Editing a minibinder against Naegleria acyl carrier protein

The binder covers a largely helical surface of Naegleria acyl carrier protein, where exposed hydrophobic side chains lie among acidic ones. The binder is a 68-residue miniprotein that meets this surface mainly with its first two helices.

Target sequence: MLNRLARASRGIHHQISTPLIINQTRFYSNSPSYPKNVIEQKVIEILTKHDNIKTTPTGTSHLVKDLGLDSLDSAEIIHEVENEFVLEINDDVAFQLQSVPQIVEFVYKETHHH

Starting binder: DEERQLQLVFFRMLLKMRRLLSASPPGDRPELDRIWAEFRRELRAADPRDEYRIFSRFFRALLAALRQ

Here is the predicted structure of the unmutated complex.
């Protein structure tokens, strides 16, 4: 059942140019270019304010292993990161962001294009 | 690896739904927030085998609310 939904979504993406979407994201972005320590502070604040948080997040916390968050929590956290840094994170990339360092590195890289 | 792919599909659907709710007009948000909160509660209480049924109910409730 779930595989059929993924297959249909992939077919639609193939007909819509992916490079155009990437270019439009950069064109419309007003993302601030914060240093890594500020990004880390903001990510920790997002995690601390999350209503299903059970332990104090740190700059090294893993969302599942250290903080006990599930997929629903992770989706809500990623969305809050998108809002904070004015980004739209590719869904597959978002799924791979499982720790504070990974989120900080990703946000830094996306907001500091060269 | 098939389990990881199913997790990705589920995560992708959750994230897309969360984005949709945040982009909705302010007049719709109280009802949409209530629907999301009920969905969160049901999903966290459920046996994993019930996730599809819960998601289907949530999706129908979301579509009904958006038609108003």
């Amino acid at each position: 059942m779930l595989n059929r939904l993924a297959r249909a979504s992939r077919g639609i993406h193939h007909q819509i140019s992916t490079p155009l979407i990437i270019n439009q994201t950069r064109f419309y972005s007003n993302s601030p270019s914060y240093p890594k320590n500020v990004i880390e502070q903001k990510v920790i604040e997002i995690l601390t304010k999350h209503d299903n948080i059970k332990t104090t997040p740190t700059g090294t916390s893993h969302l599942v292993k250290d903080l006990g968050l599930d997929s629903l929590d992770s989706a809500e956290i990623i969305h809050e990161v998108e809002n904070e840094f004015v980004l739209e994170i590719n869904d597959d990339v978002a799924f791979q962001l499982q720790s504070v360092p990974q989120i900080v590195e990703f946000v830094y890289k996306e907001t500091h294009h060269h | 690896d098939e389990e990881r792919q199913l997790q990705l599909v589920f995560f992708r659907m959750l994230l897309k739904m969360r984005r949709l709710l945040s982009a909705s007009p302010p007049g719709d948000r109280p009802e949409l927030d209530r629907i999301w909160a009920e969905f969160r509660r049901e999903l966290r209480a459920a046996d994993p085998r019930d996730e599809y049924r819960i998601f289907s109910r949530f999706f129908r409730a979301l579509l009904a609310a958006l038609r108003q």

All structures and binding effects here are model predictions, and experiments might disagree. Each round edits the template, meaning the best binder so far, and is compared with it.

Round 1. What does Leu8Phe/Phe11Leu do in the first helix?

Result: Predicted affinity falls sharply. Binder Phe11 lay against target Ser74, Ala75, Ala94 and Phe95. The pose shifts so that the new Phe8 occupies that patch, while Leu11 moves to target Ser71 and Leu72. The patch apparently takes a ring better from position 11.

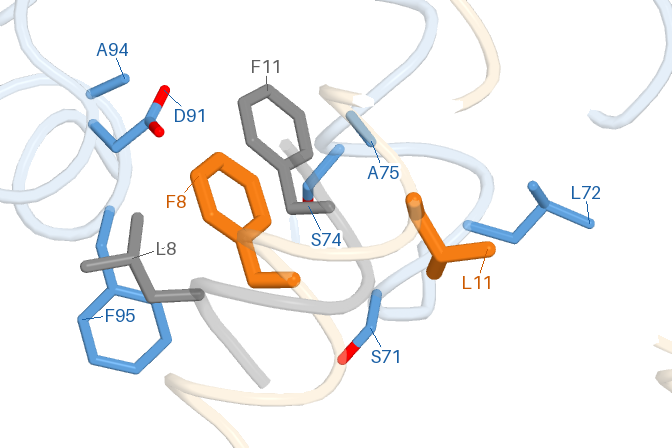
Leu8Phe/Phe11Leu near target Ser74, Ala75, Ala94 and Phe95, with old side chains gray, new ones orange and target residues blue. Only one of the repeated predictions is pictured each time, with dashes for its possible hydrogen bonds; the text counts only contacts that most of the models share.

Round 2. How does Leu6Met/Leu8Tyr fare in the same helix?

Result: The pair is computed to be unfavorable. Met6 loses leucine's contact with target Leu2. Tyr8 reaches beyond target Phe95 into the same patch and hydrogen-bonds to the Ala94 backbone, but the pose shifts and binder Phe11 leaves target Ser74. The two rings may compete.

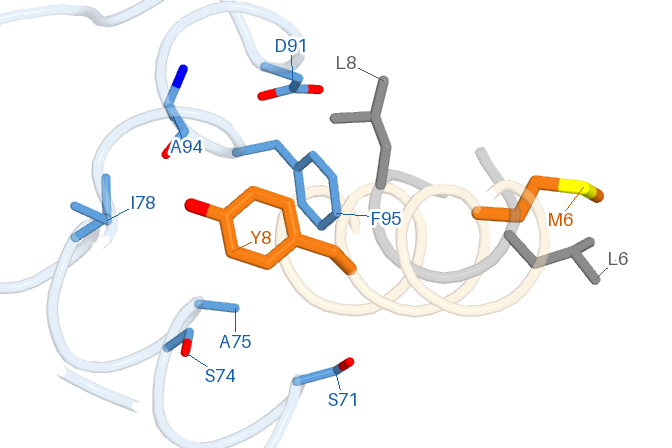
Leu6Met/Leu8Tyr, with target Ser74, Ala94 and Phe95.

Round 3. What follows from Leu8Met/Arg40Phe, one edit in each contacting helix?

Result: Predicted affinity falls, and the binder docks differently. Met8 spreads across the patch by target Phe95. In the second helix, Phe40 still touches target Leu72 but cannot form arginine's salt bridges to Asp51 and Glu76, a plausible cost.

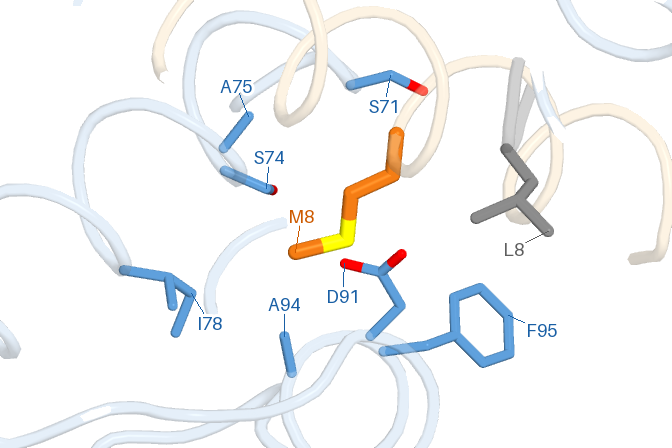
Leu8Met near target Ile78, Ala94 and Phe95.

Round 4. What is the effect of Arg4Lys/Phe11Ala in the first helix?

Result: These edits are computed to be unfavorable. Lys4 gives up arginine's contact with target Phe95. Ala11 touches only target Ser71 and Phe95, and its methyl group probably leaves the ring's former space underfilled.

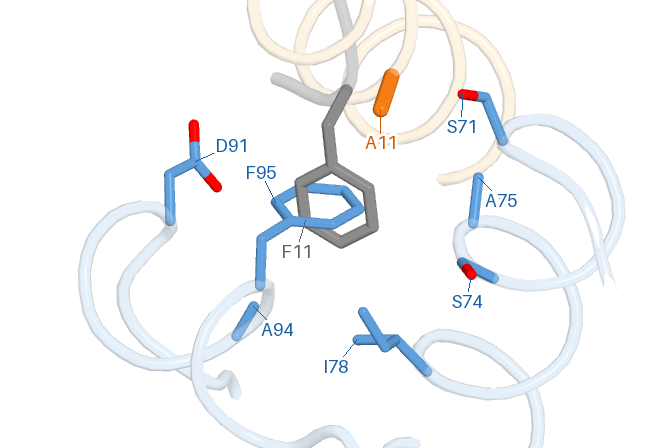
Phe11Ala near target Ser71, Ala75 and Phe95.

Round 5. And Arg4Lys/Arg18Phe?

Result: Predicted affinity falls, with a different pose. The two arginines rested on target Phe95 and His79, respectively, and neither replacement keeps a steady contact. Arginine's flat guanidinium group can suit such rings, though the edits' separate costs are unknown.

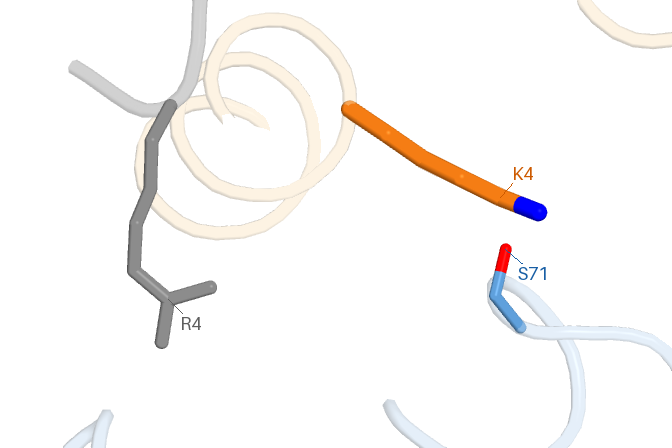
Arg4Lys, with target Ser71.

Round 6. Farther along the first helix, what does Arg19Asn/Ser22Val do?

Result: Predicted affinity falls steeply and the pose shifts. Binder Arg19 formed salt bridges with target Glu82 and Asp91 and a hydrogen bond to the Ile89 backbone. Short, neutral Asn19 bonds only to target His79, while Val22 lacks the hydroxyl that serine offered that histidine.

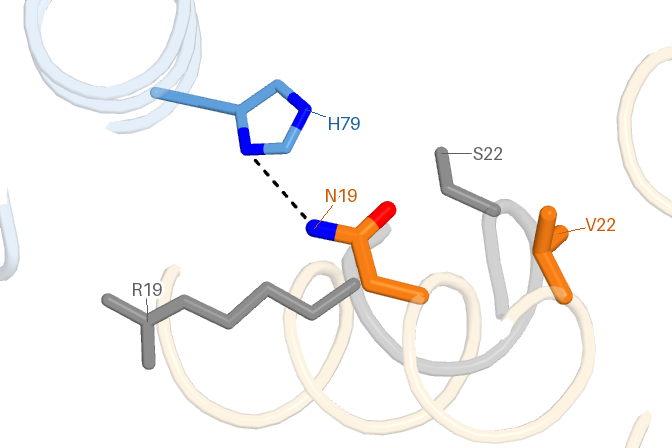
Arg19Asn/Ser22Val beside target His79.

Round 7. How does the template respond to Asp1Ser/Arg44His?

Result: Predicted affinity rises, and this becomes the template. Position 1 makes no steady contact either way. In the second helix, His44 trades salt bridges with target Asp70 and Asp73 for a hydrogen bond to Asp73 and packing on Leu72, which binder Leu43 now also reaches. Closer cover of that leucine may explain the gain, although neither edit is tested alone.

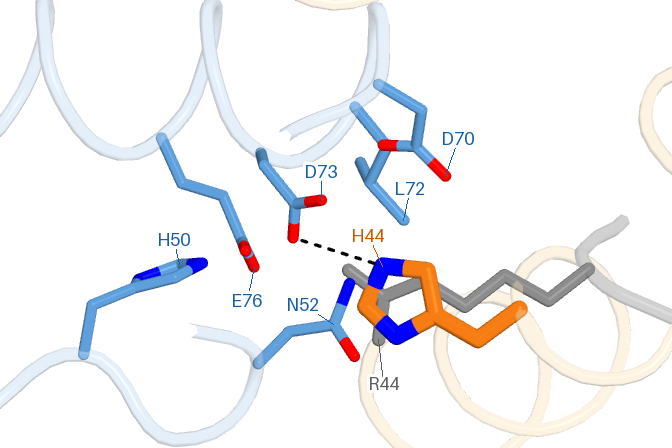
Arg44His among target Asn52, Asp70, Leu72 and Asp73.

Round 8. What comes of Leu14Met/Leu43Trp, again spanning both helices?

Result: The pair is computed to be favorable and is carried forward. Met14 keeps the contacts with target Ser71 and Leu72, Trp43 stays on Leu72, and binder Phe39 joins them. Flexible methionine and a broad indole may together enclose the exposed leucine more fully.

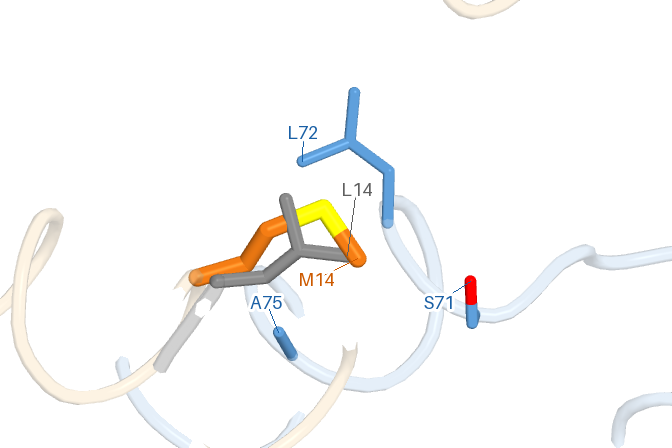
Leu14Met near target Ser71, Leu72 and Ala75.

Round 9. What does Ser24Ala/Trp43Tyr do?

Result: Predicted affinity is essentially unchanged, so the template stays. Loop position 24 has no steady target contact in either form. Tyr43 keeps target Leu72 and adds Asp70, suggesting that either aromatic side chain can serve here.

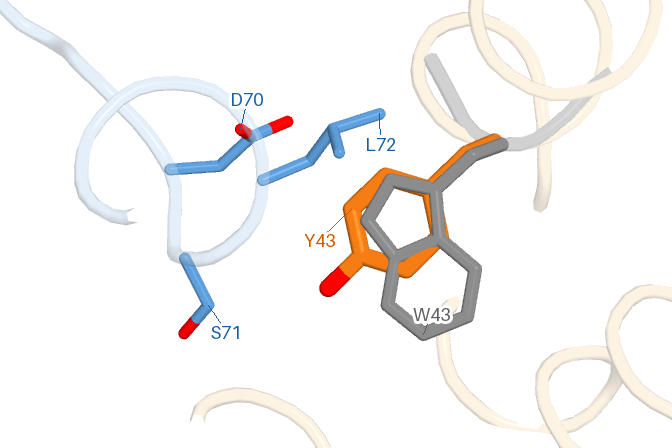
Trp43Tyr beside target Asp70, Ser71 and Leu72.

Round 10. How does Arg40Lys/Trp43Tyr compare?

Result: The combination is computed to be strongly unfavorable. Tyr43 still covers target Leu72 and seemed harmless in round 9, which points to Lys40. It retains the salt bridge to target Glu76 but loses Asp51. Positive charge alone seems insufficient where arginine spans two acids.

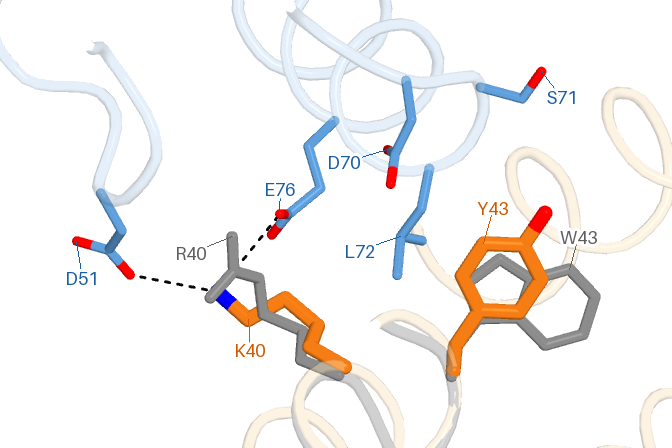
Arg40Lys/Trp43Tyr, with target Asp51, Leu72 and Glu76.

Round 11. What about Met14Gln/Trp43Tyr?

Result: A large fall in affinity is predicted. Gln14 hydrogen-bonds to target Ser71 and the Leu72 backbone, and Tyr43 also bonds to Ser71. These additions probably do not repay the cost of burying a polar amide where methionine lay against the leucine.

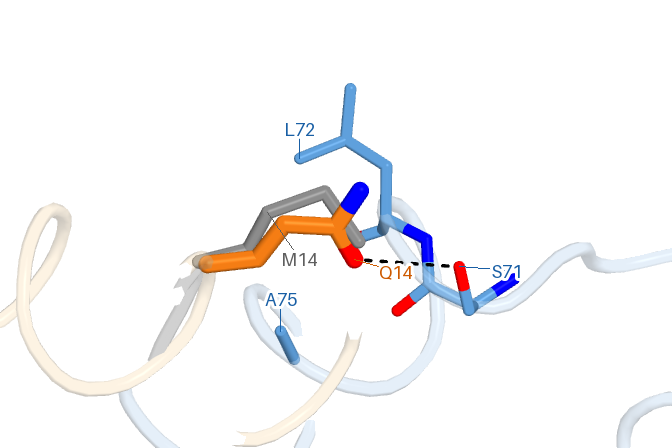
Met14Gln near target Ser71, Leu72 and Ala75.

Round 12. And Ser22Lys/Trp43Tyr?

Result: Predicted affinity falls. Tyr43 sits as in round 9. Lys22 exchanges serine's hydrogen bond to target His79 for one to Asn83, and binder Arg19 loses its packing against His79. The longer side chain may disturb the arrangement around that histidine.

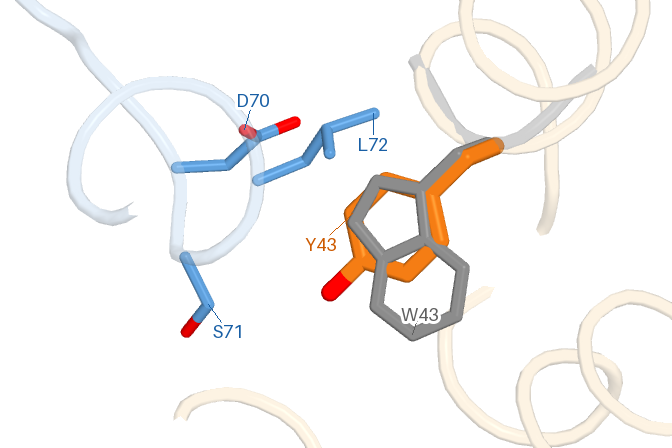
Trp43Tyr, with target Asp70, Ser71 and Leu72.

Round 13. What happens with Leu8Ala/Arg40Met?

Result: Predicted affinity falls sharply, and no reliable pose emerges, so new contacts cannot be described. Alanine offers less surface to target Phe95, and methionine has no charge for Asp51 and Glu76. Either loss could matter.

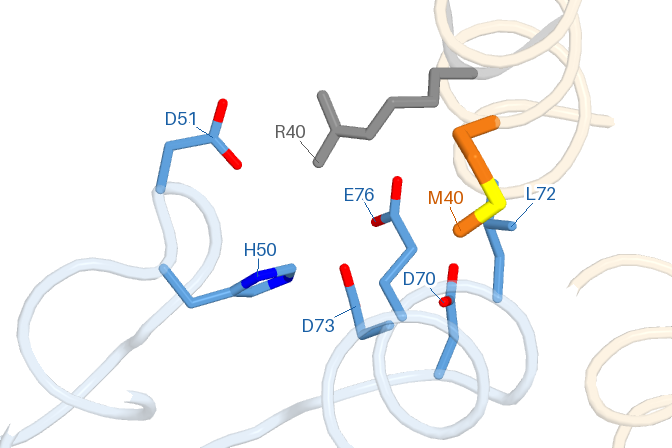
Arg40Met laid onto the template's pose, near target Asp51, Leu72 and Glu76.

Round 14. In the first helix, how does Phe11Trp/Arg12Met fare?

Result: The edits are computed to be unfavorable. Trp11 keeps most of phenylalanine's packing, reaches target Ile78, and hydrogen-bonds to Ser74 and the Ser71 backbone. Met12 still touches target Asp91, while binder Arg4 leaves Phe95. The contacts do not clearly explain the decline, though removing a positive charge beside an acid may contribute.

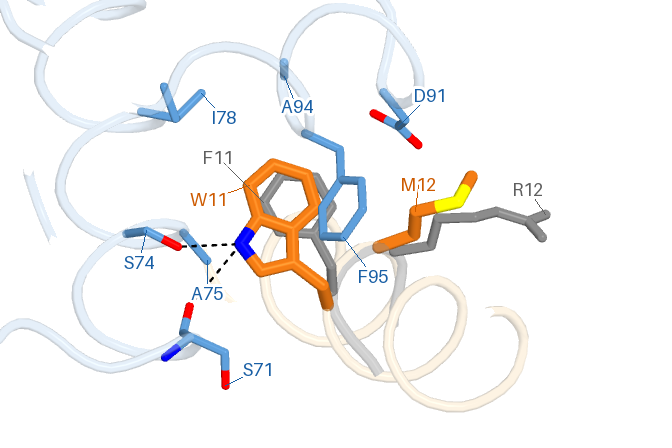
Phe11Trp/Arg12Met near target Ser74, Ile78, Asp91 and Phe95.

Round 15. What is the outcome of Met14Tyr/Arg19Lys?

Result: This pair is computed to be highly unfavorable, and the model cannot place the binder with confidence. Tyrosine may crowd target Leu72, and lysine may be unable to engage Glu82, Asp91 and the Ile89 backbone at once. Both explanations are conjecture.

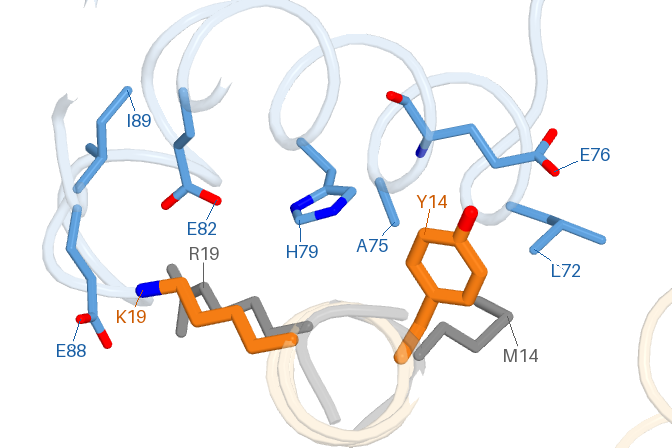
Met14Tyr/Arg19Lys laid onto the template's pose, near target Leu72, His79, Glu82 and Ile89.

Round 16. What does Arg12His/Arg40Gln do?

Result: Predicted affinity falls a long way. His12 stays against target Asp91. Gln40 hydrogen-bonds to target Glu76 but forms neither of arginine's salt bridges. The pose shifts, and binder Trp36 loses its packing on Glu76. Binder Arg18 now pairs with that acid, apparently without making up the loss.

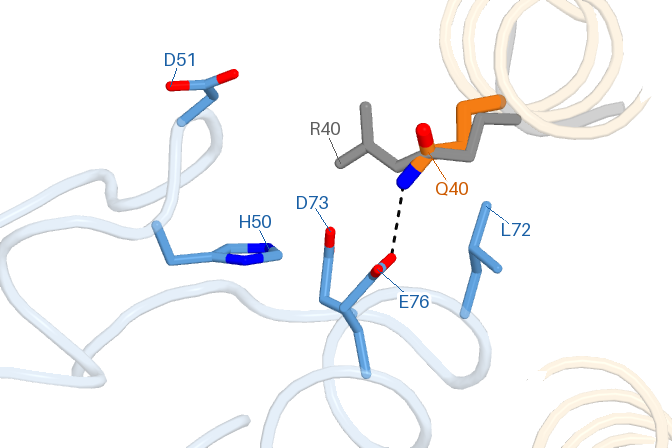
Arg40Gln near target Asp51, Leu72 and Glu76.

Round 17. How does Leu8Phe/Arg19His turn out?

Result: The computed effect is strongly unfavorable. Phe8 again enters the patch by target Phe95, and in the shifted pose binder Phe11 leaves target Ser74 and Ala75. His19 only grazes target His79, without arginine's salt bridges or backbone bond. Both anchors of the first helix appear disturbed.

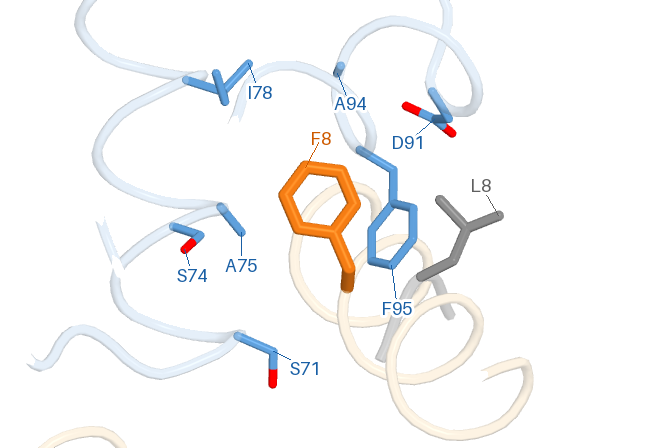
Leu8Phe near target Ser74, Ala75, Ala94 and Phe95.

Round 18. What follows from Ser22Glu/His44Ala?

Result: Predicted affinity falls heavily, and the pose is left uncertain. Alanine cannot reproduce the template's hydrogen bonds from His44 to target Asp70 and Asp73, and offers less cover for Leu72. Glu22 also brings negative charge toward an acidic surface.

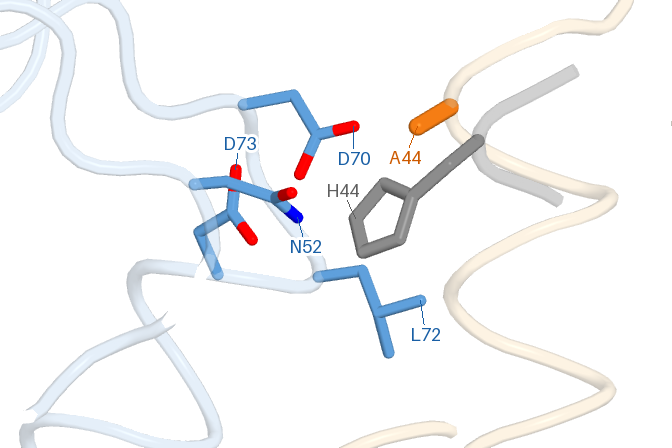
His44Ala, with target Asp70, Leu72 and Asp73.

The best design is the template from round 8, carrying Asp1Ser/Leu14Met/Leu43Trp/Arg44His. Its modelled interface is confident, and it is predicted to bind far better than the starting binder.

Final binder: SEERQLQLVFFRMMLKMRRLLSASPPGDRPELDRIWAEFRREWHAADPRDEYRIFSRFFRALLAALRQ

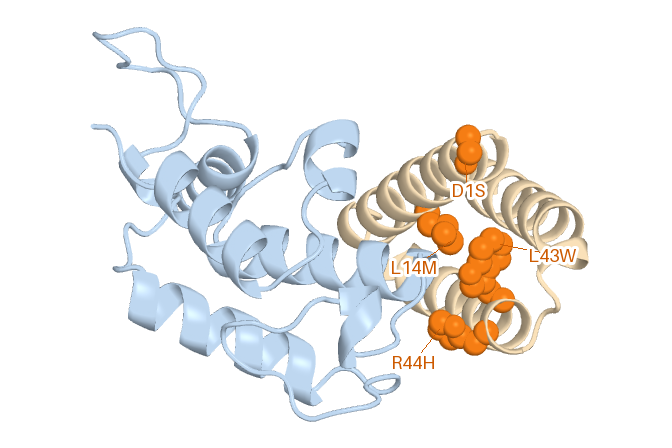
The final complex, with the target pale blue, the binder pale orange and the side chains that differ from the start as orange spheres.

The predictions favor a binder that covers two hydrophobic sites. Target Leu72 suits a surround of binder Met14, Trp36, Phe39, His44 and an aromatic residue at 43, either tryptophan or tyrosine. The patch from target Ala75 to Phe95 suits phenylalanine at binder position 11, with Leu8 and Arg4 resting on Phe95.

Around these sites, the predictions favor arginine at binder position 19 for target Glu82 and Asp91, and at 40 for Asp51 and Glu76. Every variant replacing either fares worse, even with lysine. Binder Ser22 supplies a small hydrogen-bonding partner for target His79, and His44 bonds to Asp70 and Asp73.

Since all edits come in pairs, individual preferences remain inferences. The predictions argue against aromatic bulk at binder position 8, glutamine at 14, long charged side chains at 22, and added hydrogen bonds that come at the expense of hydrophobic cover.